Shaping a nanobody against the hydrogenase maturation factor HypA

The site on HypA from Lolliginicoccus poses a mixed chemical problem. A helix bearing small, hydrophobic and acidic side chains lies beside a strand with backbone groups available for hydrogen bonding. A binder must cover the nonpolar parts while accommodating polar groups that are costly to remove from water.

The target sequence is: MHELAITESIVDAVCEHAAGRRVRSVQVEIGALCAVVPDAMHFCFDLATAGTIADGAALDLDIITARARCKACDREFVLVDMILLCDCGSADVDVITGREMCIKSMKVG

The starting nanobody (VHH) is: DVQLQESGGGLVQAGGSLRLSCAASGSTSSISSMGWWRQAPGKEREFVARIFIGGLWLLADSVKGRFTISIDSAENTLALQMNRLKPEDTAVYYCFAESRREYWGQGTQVTVSS

Co-folded model of the target and the binder:
């Protein structure tokens, strides 16, 4: 399951960064292009934390809107359907946001 | 036995940009994360950024929106892109790698003048 693999990575990372301190909460930014289902993320996170120093920790998900910039016309636009195509007809676009996998904060103690 | 070599430090005016690099060599297959810490004169060493195997990253609050951390796995090179630099970013920046033990680089000086 896509969400299980991501949440296992989050738990491994927060436990490593916590260095033995109990993890109380984790705030994570996930880009919309990662295509996660929030309810599945919360379910998988609860499974992945069981028996670790993050057991019982709260997960706060921020889904980051995907945005791109067209290299042909220099317009910035929102990606709502994962199609990397500008209204001008160019597919030469740079993704600005929407691919994040970032631990924004964590509370320990 | 991981060796870390920083580069890219220097003098830059406030508002400017720098890109720090850290090349990892030796027994790199067991590295679980890499990152950057910094120490300004008379201050404690402070966390800047960390990136984990799998692509997750974490930034200190003071650099969010300005710094970007990345890793080129083909070249085992960690990068820190520093934009909109401020005088308070002046410090020695240390590359860090977590493996079976902690490994540290020698540090590279970043100086931001007003």
């Amino acid at each position: 399951m896509h969400e299980l693999a991501i949440t296992e990575s989050i738990v491994d990372a927060v436990c490593e960064h916590a260095a033995g301190r109990r993890v109380r909460s984790v705030q994570v930014e996930i880009g919309a292009l990662c295509a996660v289902v929030p309810d599945a993320m919360h379910f998988c996170f609860d499974l992945a934390t069981a028996g670790t120093i993050a057991d019982g920790a709260a997960l706060d998900l921020d889904i980051i809107t995907a945005r791109a910039r067209c290299k042909a016309c220099d317009r910035e636009f929102v990606l709502v359907d994962m199609i990397l195509l500008c209204d001008c007809g160019s597919a030469d676009v740079d993704v600005i946001t929407g691919r994040e996998m970032c631990i924004k904060s964590m509370k320990v103690g | 036995d991981v060796q870390l070599q920083e580069s890219g430090g220097g003098l830059v005016q406030a508002g400017g940009s720098l890109r720090l690099s850290c090349a990892a060599s030796g027994s790199t297959s067991s590295i679980s994360s890499m990152g950057w810490w910094r120490q300004a004169p008379g201050k404690e060493r402070e966390f800047v950024a960390r990136i984990f195997i799998g692509g997750l990253w974490l930034l200190a609050d003071s650099v969010k929106g300005r710094f970007t951390i990345s890793i080129d796995s083909a070249e085992n090179t960690l990068a820190l892109q520093m934009n909109r630099l401020k005088p308070e970013d002046t410090a020695v920046y240390y590359c860090f790698a977590e493996s079976r033990r902690e490994y540290w680089g020698q540090g590279t000086q970043v100086t931001v003048s007003s």

Residues are numbered sequentially along each chain, not by an antibody scheme. Every structure and every effect on binding described here is computed, not measured.

At the start, the binder's CDR2 spans both parts of the site. Its Phe52, Leu56 and Leu58 touch the helix, while Trp57 pairs with the strand backbone at target Met101 and Ile103. Binder Ser32, Ser33, Arg50 and Glu98 gather around target Glu16. In the binder's framework, Phe47 meets target His17, and Lys64 hydrogen bonds to the backbone of target Lys104. Each round mutates the running best and is compared with it.

Round 1. L58D lowers predicted affinity sharply. The binder's Leu58 rests against target His17 and Ile103, bridging helix and strand. With aspartate there, the complex cannot be modelled with confidence, so its new contacts are unknown. A short, charged side chain probably loses the hydrophobic contact and is costly to bury beside isoleucine. Leucine stays.

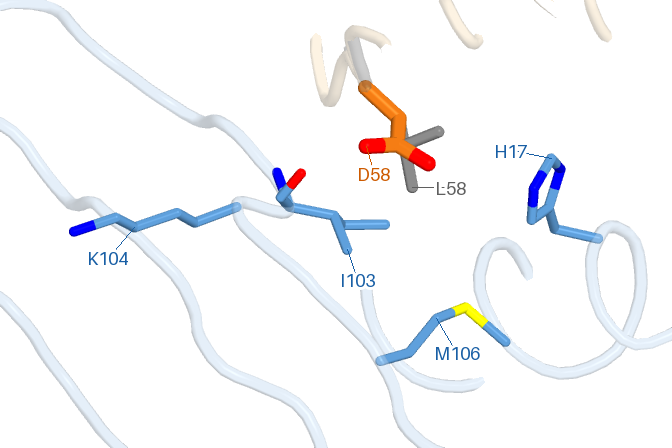
L58D overlaid on the earlier pose near target His17, Ile103, Lys104 and Met106, with the old side chain gray, the new one orange and target residues blue. Only one of the repeated predictions is pictured each time, with dashes for its possible hydrogen bonds; only those that persist from model to model count as bonds in the text.

Round 2. With S33N, computed binding goes down. Ser33, in the binder's CDR1, hydrogen bonds to target Glu16, and the variant has no reliable pose. Asparagine can also donate a hydrogen bond, but its longer reach may not suit the spacing. The running best is unchanged.

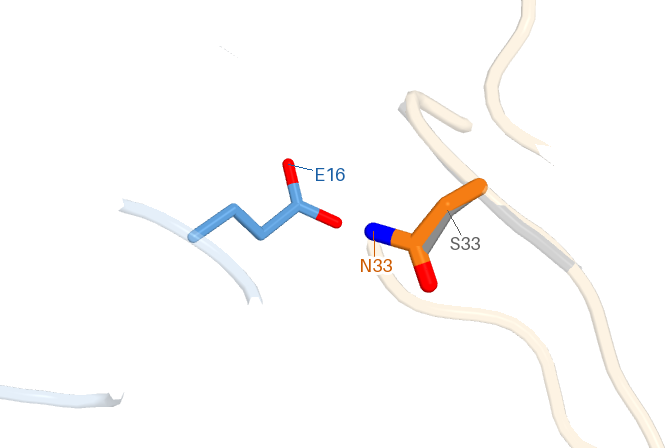
S33N overlaid on the earlier pose beside target Glu16.

Round 3. L56A brings a predicted loss. The binder's Leu56 sits between helix and strand, touching target Ser9, Ile10 and Met101. The alanine variant's placement is uncertain, but a lone methyl group would presumably leave much of that space empty. The mutation is dropped.

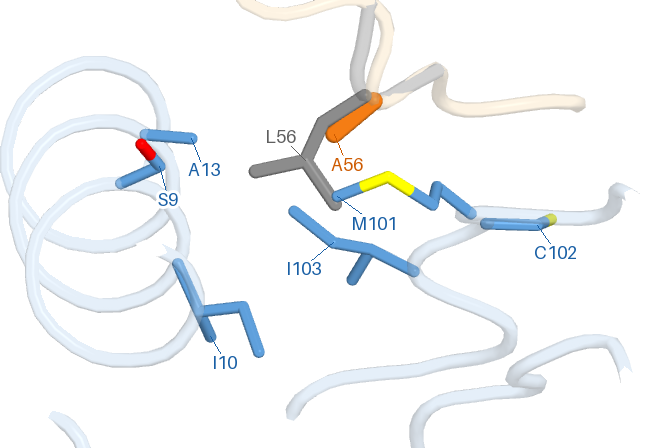
L56A overlaid on the earlier pose among target Ser9, Ile10, Ala13 and Met101 to Ile103.

Round 4. L56S gives a large predicted loss, again without a dependable pose. Serine gives up leucine's bulk, as alanine does, and would also bring a hydroxyl up to target Ile10 and Met101. That polarity may explain the heavier penalty. Leu56 is retained.

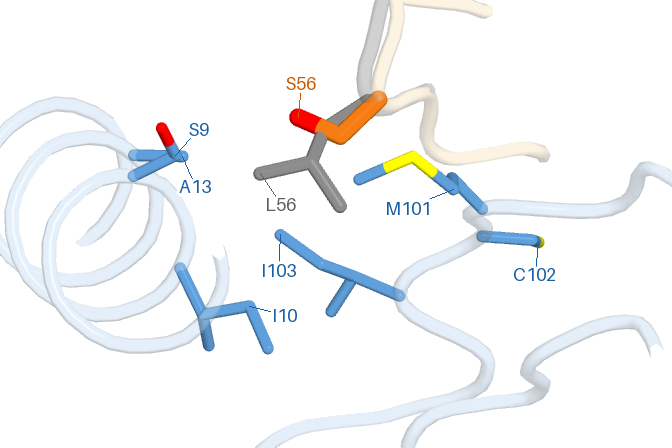
L56S overlaid on the earlier pose among target Ser9, Ile10, Ala13 and Met101 to Ile103.

Round 5. Predicted affinity falls with W57F. Besides pairing its backbone with the strand, the binder's Trp57 lies against target Glu100, Met101 and Cys102. Phenylalanine could make the same backbone hydrogen bonds, yet the model finds no convincing arrangement for it. The broader indole ring may be needed to cover the strand or support the loop, and it stays.

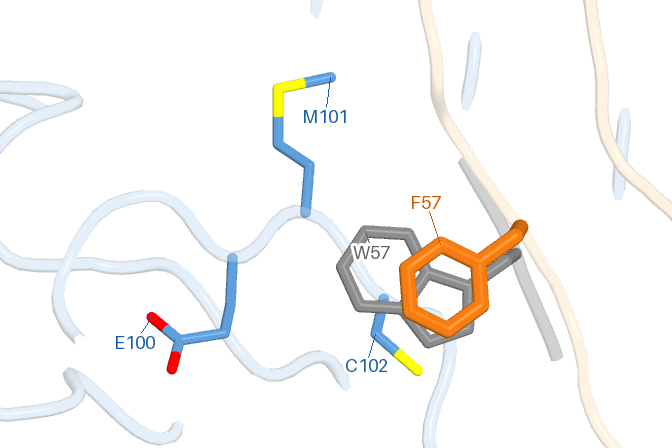
W57F beside target Glu100, Met101 and Cys102.

Round 6. S33H sends computed binding far down. It replaces the binder serine that bonds to target Glu16 with a bulky ring, and the pose becomes uncertain. Together with asparagine, this suggests that the position has little room in the starting arrangement, even for other hydrogen bond donors. Serine remains.

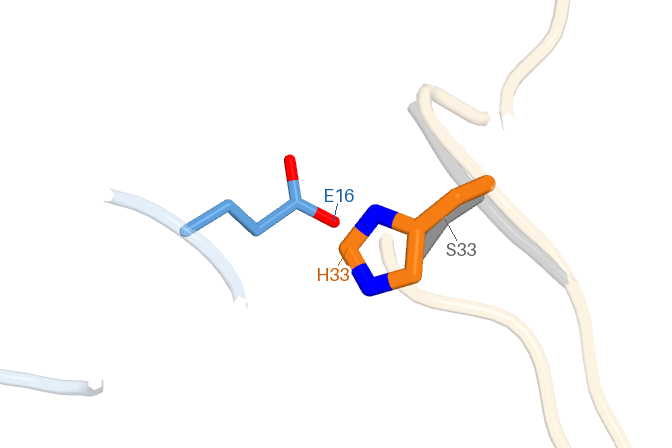
S33H overlaid on the earlier pose beside target Glu16.

Round 7. E98K raises predicted affinity. Glu98, in the binder's CDR3, presses against target Glu16, placing like charges together. Lys98 makes no persistent contact with the target, so the gain probably reflects relief of repulsion rather than a new salt bridge. Other contacts rearrange: binder Phe52 now reaches target Ser9 and Asp12, and binder Leu56 reaches Cys102. Meanwhile, the binder loses the hydrogen bonds from Ser32 and Ser33 to Glu16 and from Arg50 to His17. A design can therefore improve while giving up hydrogen bonds. This variant becomes the running best.

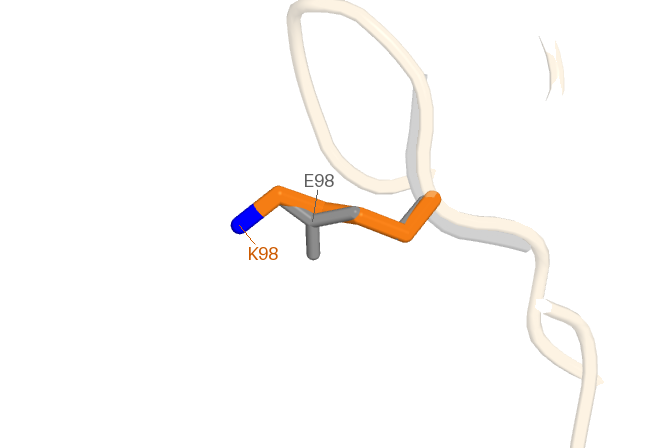
E98K with the old binder overlaid on the new pose, where no target residue is close enough to be drawn.

Round 8. G54T produces a large predicted gain. Gly54, in the binder's CDR2, only grazes target Met101. Threonine packs against target Ala5 and hydrogen bonds to Ser9, extending the interface along the helix. Its methyl and hydroxyl groups appear well matched to a spot where a small nonpolar residue neighbours a small polar one. Thr54 is carried forward with Lys98.

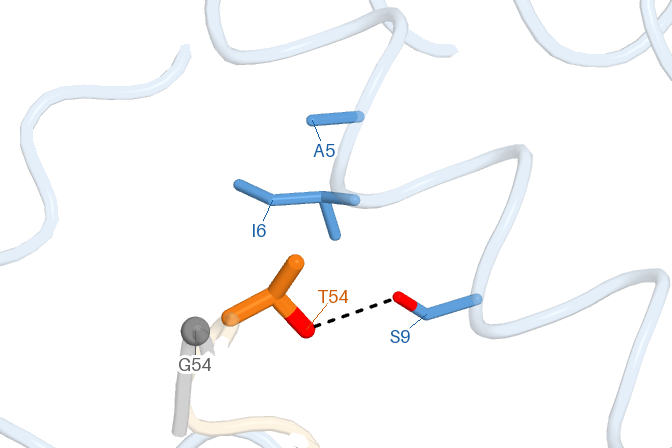
G54T beside target Ala5, Ile6 and Ser9.

Round 9. Predicted affinity is much lower with F52L. The binder's Phe52 lies across target Ser9, Asp12 and Ala13, and the leucine variant yields no trustworthy pose. Hydrophobicity alone seems insufficient here, perhaps because a branched side chain cannot cover this stretch of helix as a flat ring does. The mutation is set aside.

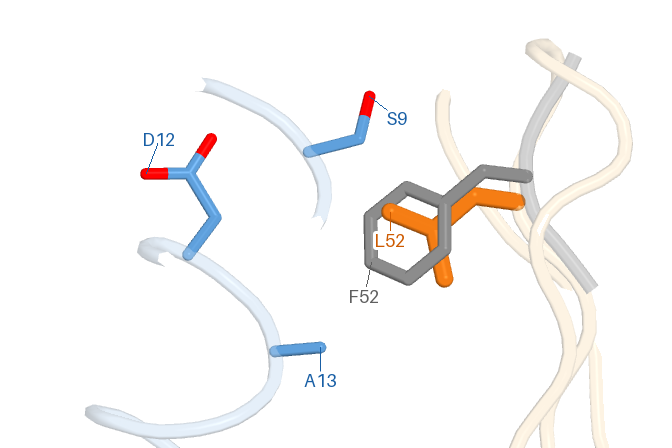
F52L beside target Ser9, Asp12 and Ala13.

Round 10. F52H also causes a steep predicted loss. Histidine still touches target Ser9 and Ala13 but no longer packs against Asp12, and binder Leu58 loses its contact with Ala13. The smaller, more polar ring seems to cover the helix less well, so flatness alone is not enough either. Phe52 stays in the running best.

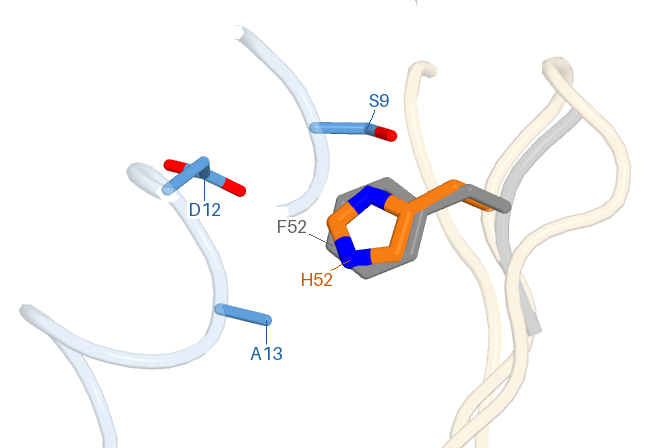
F52H beside target Ser9, Asp12 and Ala13.

Round 11. Computed binding drops steeply with G55V. The binder's Gly55 hardly contacts target Met101, and the valine variant cannot be placed reliably, so the contacts do not explain the result. Glycine may allow a backbone turn that a beta-branched residue resists. It is kept.

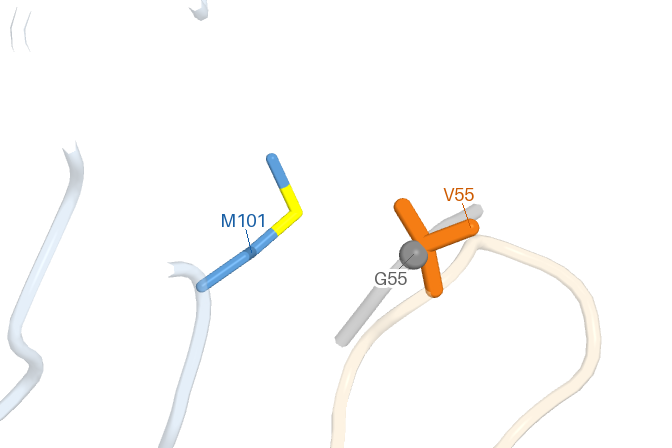
G55V beside target Met101.

Round 12. W57E makes predicted affinity fall a long way. Glutamate preserves the backbone hydrogen bonds to target Met101 and Ile103 and still touches Cys102, although binder Leu58 loses contact with target Ala13. These modest changes do not fully account for the penalty. As with phenylalanine, losing the large indole may matter, now compounded by a charge next to the strand. Trp57 is retained.

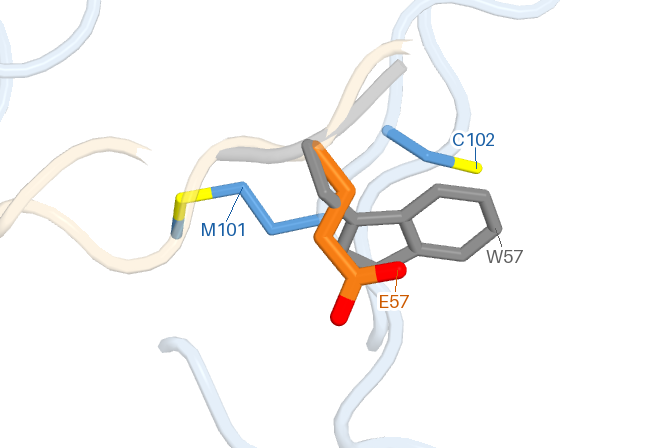
W57E beside target Met101 and Cys102.

Round 13. L56F leads to a large predicted loss. By now the binder's Leu56 is surrounded by target Ser9, Ile10, Met101, Cys102 and Ile103. The variant's pose is unresolved, but a rigid ring may be too big for this groove. Since smaller residues also fare worse, leucine's size and shape both appear to count, and it stays.

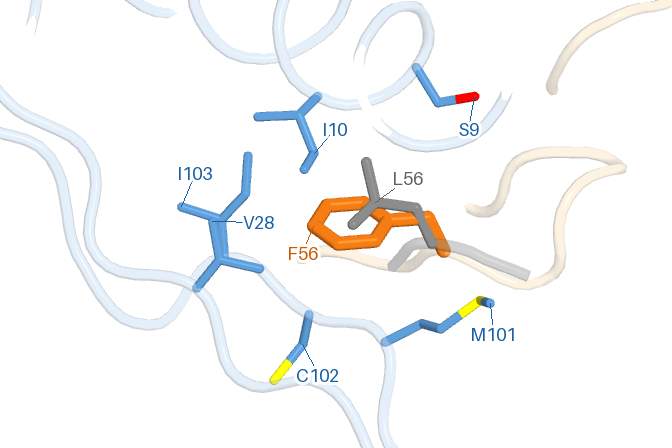
L56F among target Ser9, Ile10, Val28 and Met101 to Ile103.

Round 14. With F52V, predicted affinity is far lower and no credible pose emerges. Valine is shorter than leucine and unlikely to span target Ser9, Asp12 and Ala13 as the binder's phenylalanine does. The running best stands.

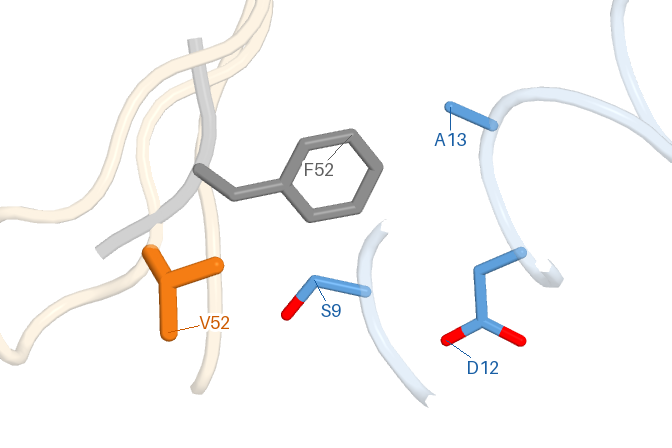
F52V beside target Ser9, Asp12 and Ala13.

Round 15. T54D takes computed binding down sharply. The binder's Thr54 packs on target Ala5 and bonds to Ser9, whereas aspartate holds no lasting contact and the binder shifts position. Aspartate lacks both the methyl and the hydroxyl, and its charge probably favors water over this part of the helix. Threonine remains.

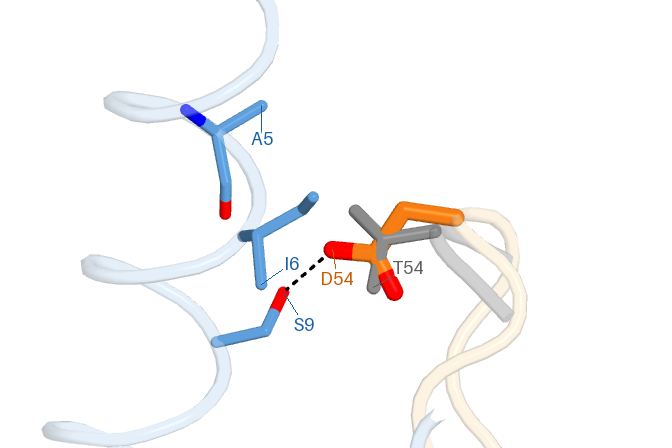
T54D beside target Ala5, Ile6 and Ser9.

Round 16. Predicted affinity rises with F52Y. Tyrosine preserves phenylalanine's packing on target Ser9, Asp12 and Ala13, and adds hydrogen bonds to Asp12 and the backbone of Ala13. Unlike leucine, histidine or valine, it keeps the six-membered aromatic ring, which likely lets it add polar contacts without sacrificing coverage. It becomes the running best.

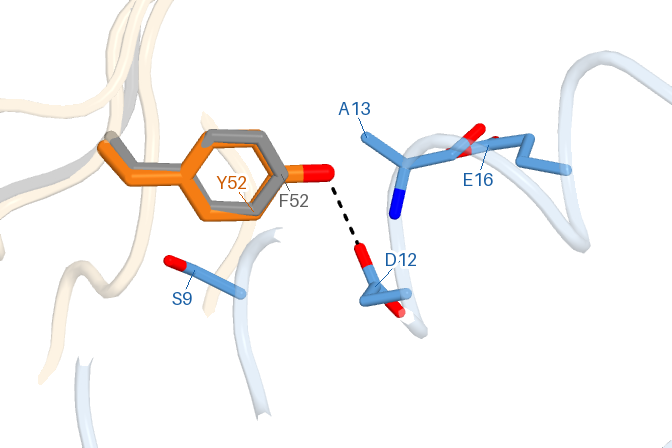
F52Y beside target Ser9, Asp12, Ala13 and Glu16.

The best design overall is F52Y+G54T+E98K, with a confidently modelled interface and much higher predicted affinity than the starting nanobody.

Its sequence is: DVQLQESGGGLVQAGGSLRLSCAASGSTSSISSMGWWRQAPGKEREFVARIYITGLWLLADSVKGRFTISIDSAENTLALQMNRLKPEDTAVYYCFAKSRREYWGQGTQVTVSS

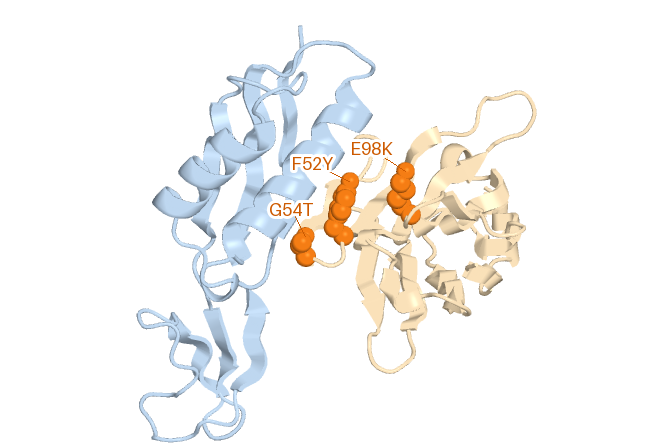
The whole final complex, with the target pale blue, the binder pale orange and side chains that differ from the start as orange spheres.

Against this target, the predictions favor a CDR2 that grips helix and strand together. On the helix, binder position 52 does best with tyrosine, whose ring covers Ser9, Asp12 and Ala13 while adding hydrogen bonds. Position 54 suits threonine, which packs on Ala5 and Ile6 and bonds to Ser9. Leucines at 56 and 58 bridge the two elements, and Trp57 covers the strand while pairing with its backbone. Glycine is preferred to valine at 55. Binder Phe47 on His17, Arg50 in a salt bridge with Glu16, and Lys64 on the backbone of Lys104 complete the interface, though none is tested by mutation.

The predictions disfavor acidic side chains at binder positions 54, 57 and 58, smaller residues at 52 and 57, and either shrinking or enlarging Leu56. Larger residues at 33 also fare poorly in the starting design. Near target Glu16, lysine is favored over glutamate at binder position 98. The binder's Glu102 still lies close to Glu16 in the final model, a like-charge pairing whose removal remains untested.